The target is a cyclase from the Terrabacteria group, possibly one domain of a longer protein. The binder is a nanobody, and both chains are numbered sequentially from their first residue.

Target sequence: MSYVVFRAKVADYDTWKQVFDEDATDRKSGGSEGGQLFRDASDPNLVFILFKWDLDKAREYGQSQHLQKKMQEAGVTEAPDIFFMEEVGQLSS

Starting nanobody, the first current lead: QVQLQESGGGLVQAGGSLRLSCAASGRISNIKKIGWFRKAPGKEREFVAAIIPPVDLIYYADSVKGRFAFSRDNAKNTVYLQMNSLKPEDTAVYYCVATTLERDSDGNPELIDYWGQGTQVTVSS

Modelled complex:
């Protein structure tokens, strides 16, 4: 099972969220199976996303000009952090 | 464990060009992101441009997009910032910054930023 972690600083969360939600169809077409969206507890403009995503498809999406254009439109203020990961276990506590 | 050496700053007239270089050494295989920030007097540090090596995504701040061009020479472990159409507002100390994923003394993962010494860019009107 593979995942992508995306961490980004945004200028304004509500503006970012609108553009992020508009991109949902393109992410699904690019192979995303959804995920969980988080905000830092202290900084509302620091977002984290854990996506379920085939890593080859996620790399292809991440290399697209589409993603770069969407991040600019959404107000991502700095280059994001992106990690490609495999699930190795689940924890009960 | 990453050392960064900037060069290429200087004084230039408005409308001119400069090319900044940043050579990386040390444990460079752990770099997840490398790029440039700048600091002008009386202002906070400002993101300029960076590359995310695993996907080669290059991201620019809106204020420099179309005027600055980021590039990389993997053989020399060096990134460049070609700065064209310079404005007095671009006057700042430019820092090369590399982000690595490392573990702290307790074994917890953390992102560590390594900063170069900075290079002064001054744009006269």
């Amino acid at each position: 099972m593979s995942y992508v972690v995306f961490r980004a600083k945004v200028a304004d969360y509500d503006t970012w969220k609108q553009v992020f939600d508009e991109d949902a169809t393109d992410r699904k077409s690019g192979g995303s199976e959804g995920g969980q969206l988080f905000r830092d507890a202290s900084d509302p403009n620091l977002v984290f996303i854990l996506f379920k995503w085939d890593l080859d498809k996620a790399r292809e999406y991440g290399q697209s000009q589409h993603l770069q254009k969407k991040m600019q439109e959404a107000g991502v203020t700095e280059a994001p952090d992106i990690f490609f990961m495999e699930e190795v276990g689940q924890l009960s506590s | 464990q990453v050392q960064l050496q900037e060069s290429g700053g200087g004084l230039v007239q408005a409308g001119g060009s400069l090319r900044l270089s940043c050579a990386a050494s040390g444990r460079i295989s752990n770099i997840k992101k490398i790029g440039w920030f700048r600091k002008a007097p009386g202002k906070e540090r400002e993101f300029v441009a960076a590359i995310i090596p695993p996907v080669d995504l290059i991201y620019y701040a809106d204020s420099v997009k179309g005027r600055f061009a980021f590039s990389r020479d993997n053989a020399k472990n060096t990134v460049y910032l070609q700065m064209n159409s310079l404005k007095p507002e671009d006057t700042a100390v430019y820092y090369c910054v590399a982000t690595t994923l490392e573990r702290d003394s307790d074994g917890n993962p953390e992102l560590i930023d390594y900063w170069g010494q900075g290079t002064q860019v001054t744009v006269s009107s």

All structures here are models, and every effect on binding is a computed judgment, drawn from how a structure prediction model rated the interface, not a laboratory measurement.

## L57S in CDR2

The first change replaced L57, in the nanobody's second binding loop, with serine. The leucine had rested against the target's Q68 and M71, two helix residues. The change was computed to be strongly unfavorable, so the starting design stayed the current lead. The model could not place the variant reliably, so its contacts cannot be read. A likely reason is that serine is too short and polar to replace leucine's greasy contact with M71.

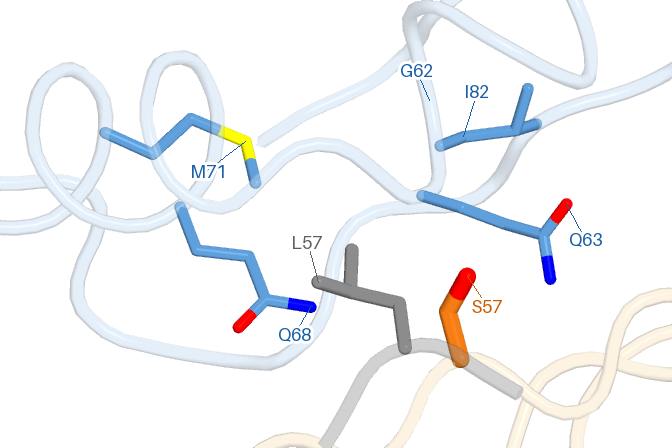
L57S in close-up, with the old side chain in gray, the new one in orange and the target's G62, Q63, Q68, M71 and I82 in blue. These views use one predicted model apiece and draw its polar contacts as dashes; some don't hold up in repeat predictions, and the text doesn't count them.

## L101I in CDR3

L101 sits in the third binding loop, where it only grazed the target's F83. This step swapped it for isoleucine, a side chain of the same size and greasiness but branched closer to the backbone. The predicted effect was close to nil, and the current lead was kept. I101 did settle more firmly against F83, but the two residues are so alike that little difference would be expected.

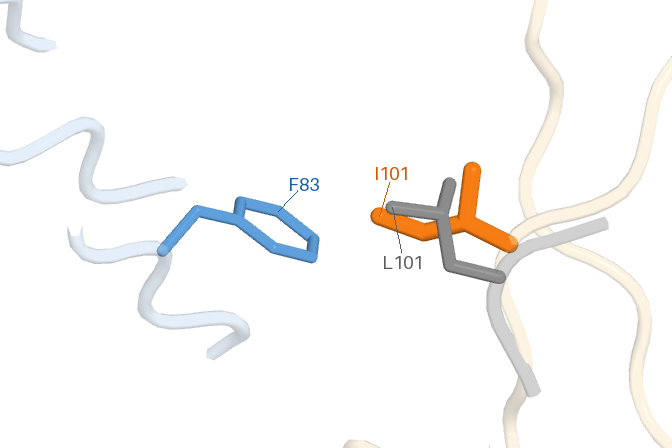
L101I in close-up, beside the target's F83.

## A50R in CDR2

A50 is a small residue at the edge of the second loop, in slight contact with the target's A79. The change put a long, positively charged arginine there. By the model, the variant was far less likely to bind, and the lead did not change. No trustworthy placement came out of the prediction, so there are no new contacts to interpret. Arginine's bulk probably did not fit where alanine had.

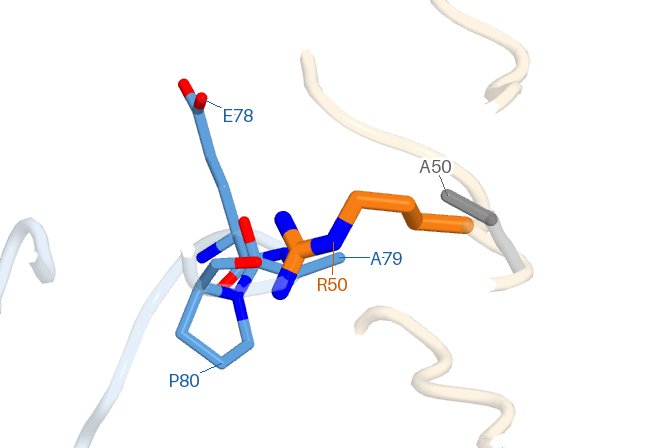
A50R in close-up, with the variant laid onto the earlier design's pose near the target's E78, A79 and P80.

## Y59H in CDR2

Y59 was the busiest residue in the interface. Its side chain hydrogen-bonded to the backbone of the target's M71, Q72 and V76, and its ring lay against those three plus E78 and A79. With histidine in its place, the design was predicted to bind worse, and the lead stood. H59 touched the same five residues and kept the bond to V76's backbone. It also gained a bond to Q72, but the bonds to the backbone of M71 and Q72 were gone. Nearby, V55 picked up contacts with the target's G62 and Q63, which evidently did not compensate. Histidine's smaller ring, without tyrosine's hydroxyl, may explain the loss.

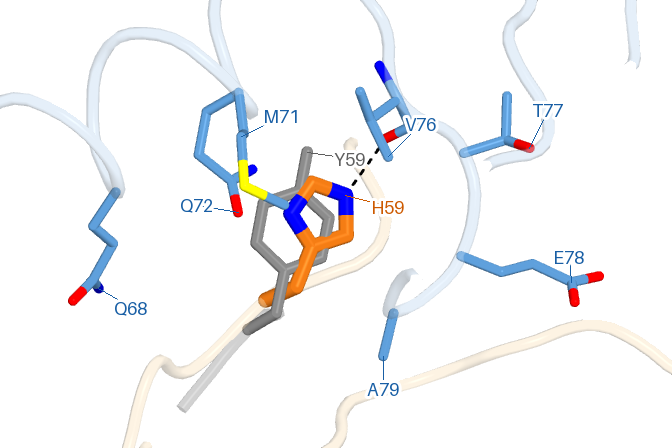
Y59H in close-up, among the target's Q68, M71, Q72, V76, T77, E78 and A79.

## P54S in CDR2

P54, near the tip of the second loop, had no lasting contact with the target. This step exchanged the rigid proline for a small, polar serine. The variant ranked higher than the lead by a plain margin, so P54S was carried forward. S54 now lay against the target's F84, and its neighbor V55 gained a contact with G62. Serine frees the backbone from proline's ring, which may have let the loop settle closer, though the contacts alone do not prove it.

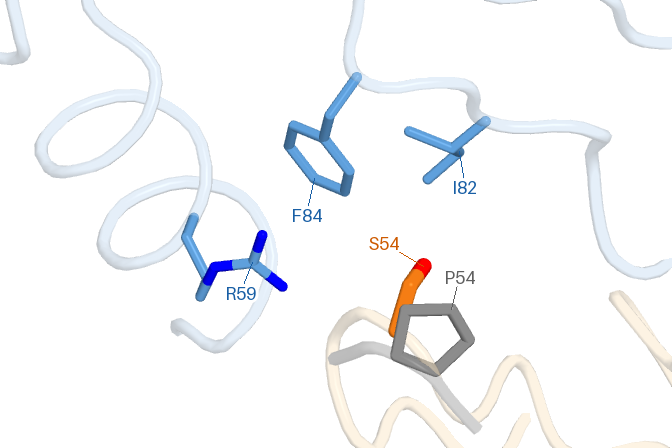
P54S in close-up, near the target's R59, I82 and F84.

## E110G in CDR3

E110 belongs to the third loop and had no steady contact with the target. The change removed its charged side chain altogether, leaving glycine. The model saw no real difference, and the P54S design remained the lead. G110 made no steady contact either, which fits a position that takes little part in the interface.

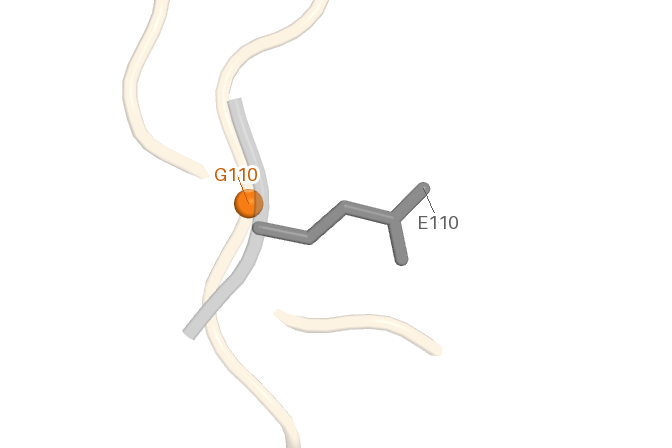
E110G in close-up, where no target residue is near enough to be drawn.

## L57W in CDR2

In the new lead, L57 was in contact with the target's Q68. Here it became tryptophan, which is much larger and aromatic. The predicted effect was negative, and the lead was unchanged. W57 reached more of the target, touching Q68, M71, P80 and I82 and hydrogen-bonding to Q68. In exchange, Y59 lost its bonds to the backbone of M71 and Q72, and I52 lost its contact with A79. The bulky ring probably disturbed its neighbors more than its own contacts repaid.

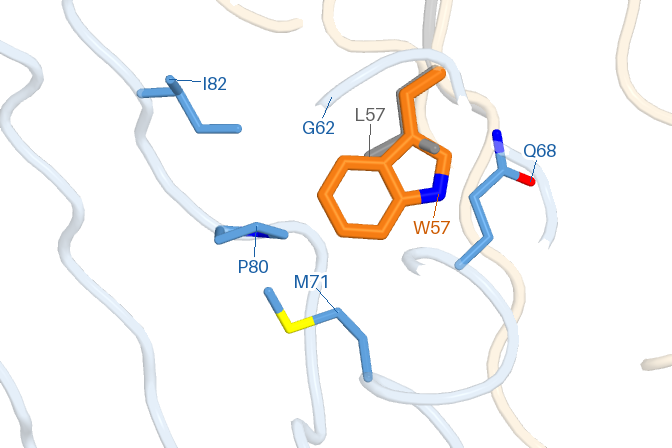
L57W in close-up, with the target's G62, Q68, M71, P80 and I82.

## K33R in CDR1

K33, in the first binding loop, formed a salt bridge with the target's D81, hydrogen-bonded to the backbone of A79 and rested against A79. Arginine keeps the positive charge on a larger head group. The variant was nonetheless computed to be unfavorable, and K33 stayed in the lead. R33 kept all of those contacts but also came close to the target's R7, another positive charge. That repulsion is a plausible cost.

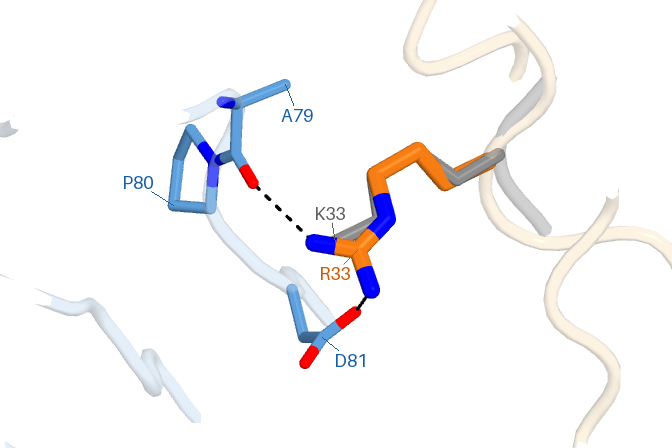
K33R in close-up, facing the target's A79, P80 and D81.

## L101I in CDR3, on the P54S design

The same swap was tried again now that the lead carried S54. In this background L101 already rested against the target's F83. The design ranked level with the lead, which was kept. I101 held the same contact, so two greasy side chains of equal size again appeared interchangeable.

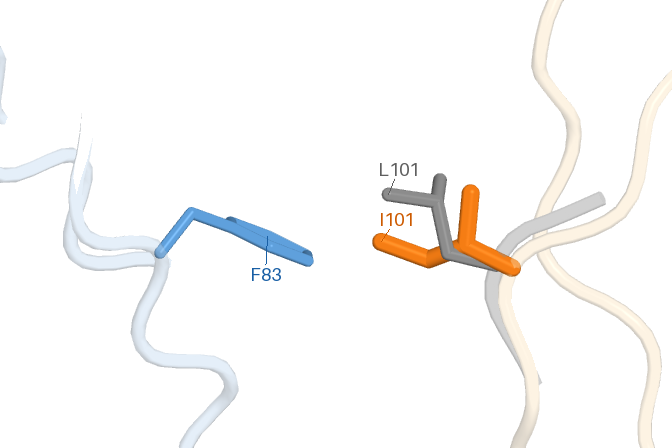
L101I in close-up on the P54S design, beside the target's F83.

## K33W in CDR1

This change went back to K33, with its salt bridge to the target's D81 and its bond to A79's backbone, and replaced it with tryptophan, which is large, aromatic and uncharged. The model rated the variant much less likely to bind, and the lead held. W33 kept only a hydrogen bond to D81. Losing the positive charge opposite an acidic residue is the likeliest reason.

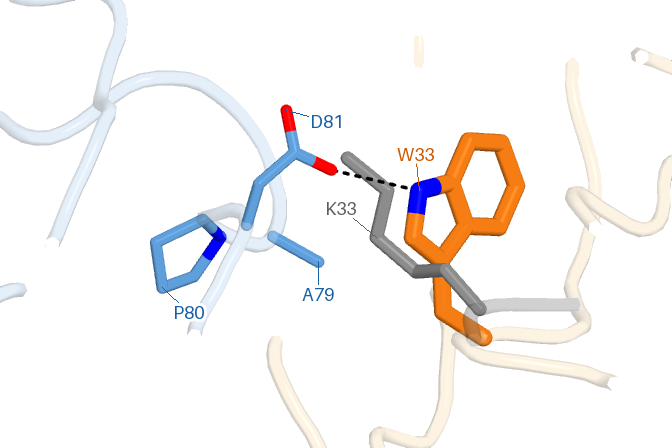
K33W in close-up, facing the target's A79, P80 and D81.

## L57P in CDR2

L57, still in contact with the target's Q68, was next changed to proline, whose ring stiffens the backbone. The predicted effect was strongly negative, and the lead did not move. P57 still touched Q68, but Y59 lost its bonds to the backbone of M71 and Q72, and I52 lost A79. New contacts from Y59 to P80 and from L111 to R7 did not make up for this. Proline's stiffness may have shifted the loop around it.

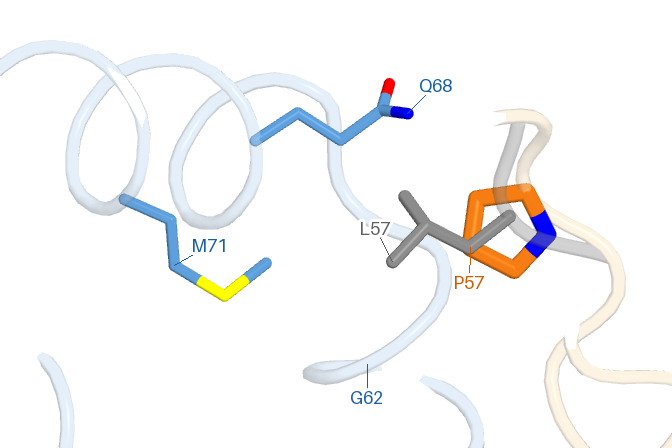
L57P in close-up, with the target's G62, Q68 and M71.

## Y59I in CDR2

Y59 still held its three hydrogen bonds to the target's backbone, at M71, Q72 and V76. Isoleucine is greasy but can make no side-chain hydrogen bond. The variant was predicted to bind far worse, and Y59 was retained. I59 touched M71, E78, A79 and P80, but all three bonds had vanished, along with the contacts to Q72 and V76. The binder's K65 moved against Q72, while I52 lost A79. The missing hydrogen bonds and aromatic ring probably account for the drop.

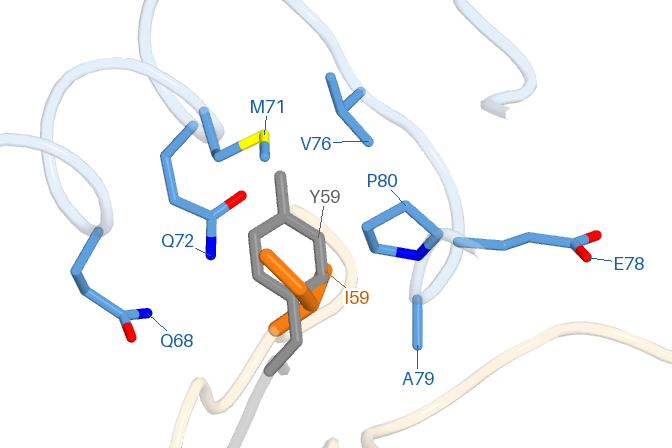
Y59I in close-up, among the target's Q68, M71, Q72, V76, E78, A79 and P80.

## Y59W in CDR2

The same tyrosine was then replaced by tryptophan, which keeps an aromatic ring but lacks the hydroxyl. By the model, this design was less likely to bind, and the lead stayed put. W59 covered the same five target residues as Y59, yet made none of its hydrogen bonds. Y60's backbone bond to Q72 and I52's contact with A79 also disappeared. Surface coverage alone does not seem to be enough here.

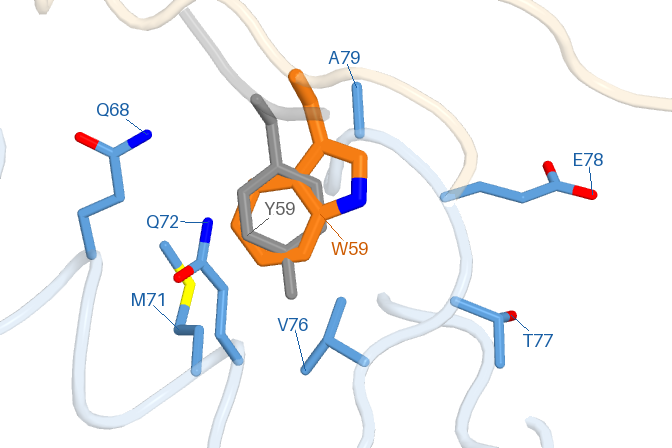
Y59W in close-up, among the target's Q68, M71, Q72, V76, T77, E78 and A79.

## V55I in CDR2

V55, beside S54, rested against the target's G62 and F84. Isoleucine adds one carbon to the same branched, greasy shape. The change was computed to be favorable, and V55I joined P54S in the current lead. I55 now touched R59 and Q63 as well as G62 and F84. L57 traded Q68 for L67, and I52 lost A79. The extra carbon probably fills space that valine left open.

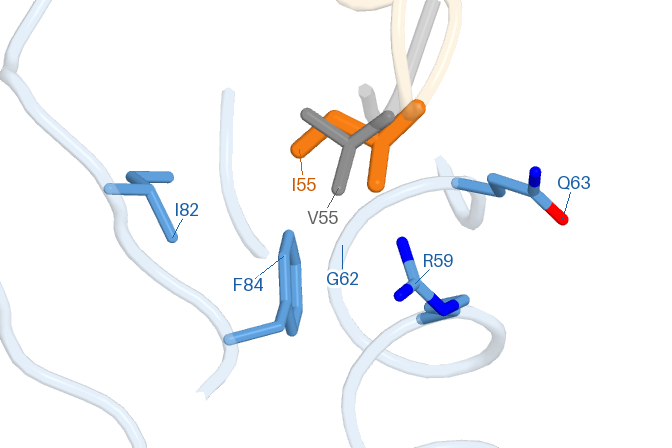
V55I in close-up, with the target's R59, G62, Q63, I82 and F84.

## L111V in CDR3

L111, in the third loop, lay against the target's F83. Valine is also greasy and branched, but one carbon shorter. The predicted effect was positive, and the variant became the current lead. V111 kept the contact with F83, while L101 gained one with M85. The smaller side chain may have given L101 room to reach it.

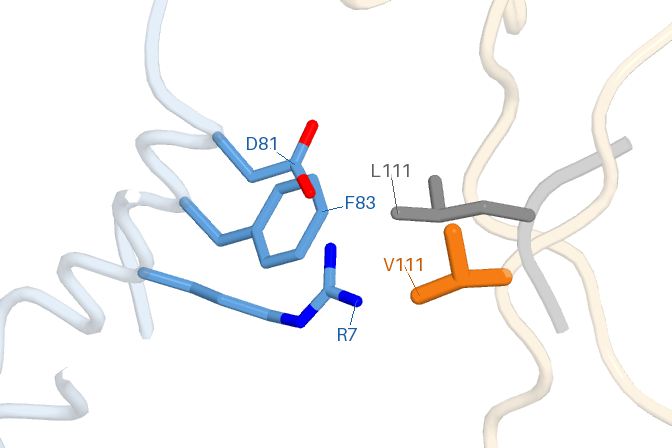
L111V in close-up, near the target's R7, D81 and F83.

## I52M in CDR2

I52 lay against the target's P80 and I82. Methionine is greasy too, but unbranched and more flexible. The variant ranked below the lead, which kept its isoleucine. M52 touched the same two residues, so the contacts do not explain the result.

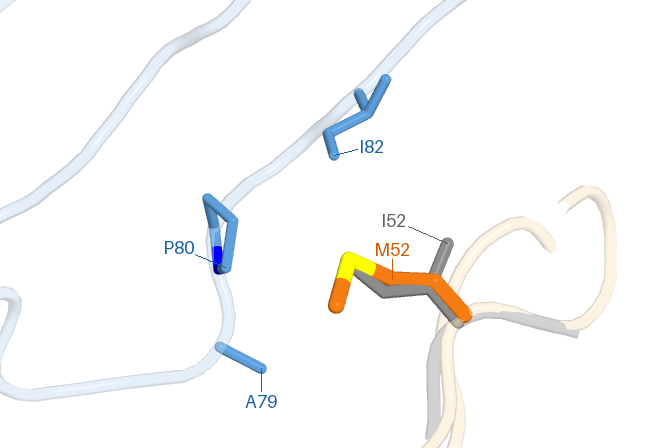
I52M in close-up, with the target's A79, P80 and I82.

## I52W in CDR2

The same isoleucine, resting on the target's P80 and I82, was changed to tryptophan. The model again expected weaker binding, and I52 remained. W52 gained contacts with M71 and A79 and a hydrogen bond to P80's backbone, but L57 lost its contact with M71. The large ring may have crowded L57 out.

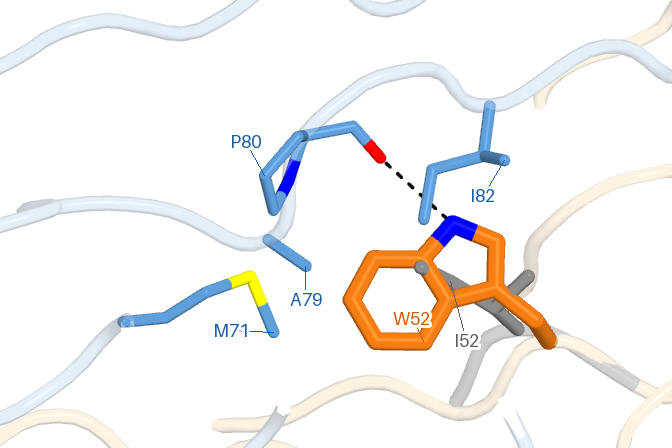
I52W in close-up, with the target's M71, A79, P80 and I82.

## The final design

The overall best was the design carrying P54S, V55I and L111V, predicted to bind far better than the starting nanobody.

Final nanobody: QVQLQESGGGLVQAGGSLRLSCAASGRISNIKKIGWFRKAPGKEREFVAAIIPSIDLIYYADSVKGRFAFSRDNAKNTVYLQMNSLKPEDTAVYYCVATTLERDSDGNPEVIDYWGQGTQVTVSS

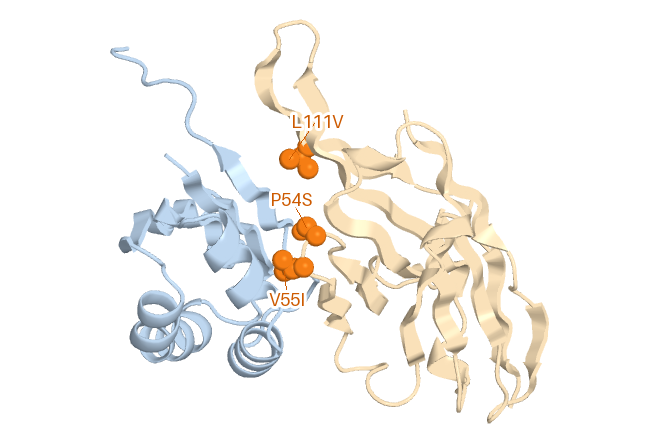
The whole final complex, with the target in pale blue, the binder in pale orange and the side chains that differ from the start as orange spheres.

## What this target wants from a binder

The predictions favor a second loop that fits closely against the target. At its center they favor tyrosine at 59, whose ring covers M71 to A79 while its side chain bonds to the target's backbone. Histidine kept only part of that bonding, tryptophan and isoleucine kept none, and all three ranked lower.

Around it, they favor mid-sized greasy side chains: leucine at 57 and isoleucine at 52 and 55. Serine and proline at 57 fared very badly, and tryptophan at 52 or 57 ranked lower despite reaching more of the target. More contacts did not mean a better prediction. Serine at 54 was favored over proline, and a bulky, charged arginine at 50 was strongly disfavored.

In the first loop, lysine at 33 suits the acidic D81. Arginine, near the target's R7, ranked lower, and uncharged tryptophan much lower.

The third loop meets F83 with small greasy residues. Valine was favored over leucine at 111, leucine and isoleucine were equivalent at 101, and position 110 appeared indifferent to losing its charge. The three carried changes each ranked higher when added, but none was tested alone in the final design, so their separate shares of its gain remain uncertain.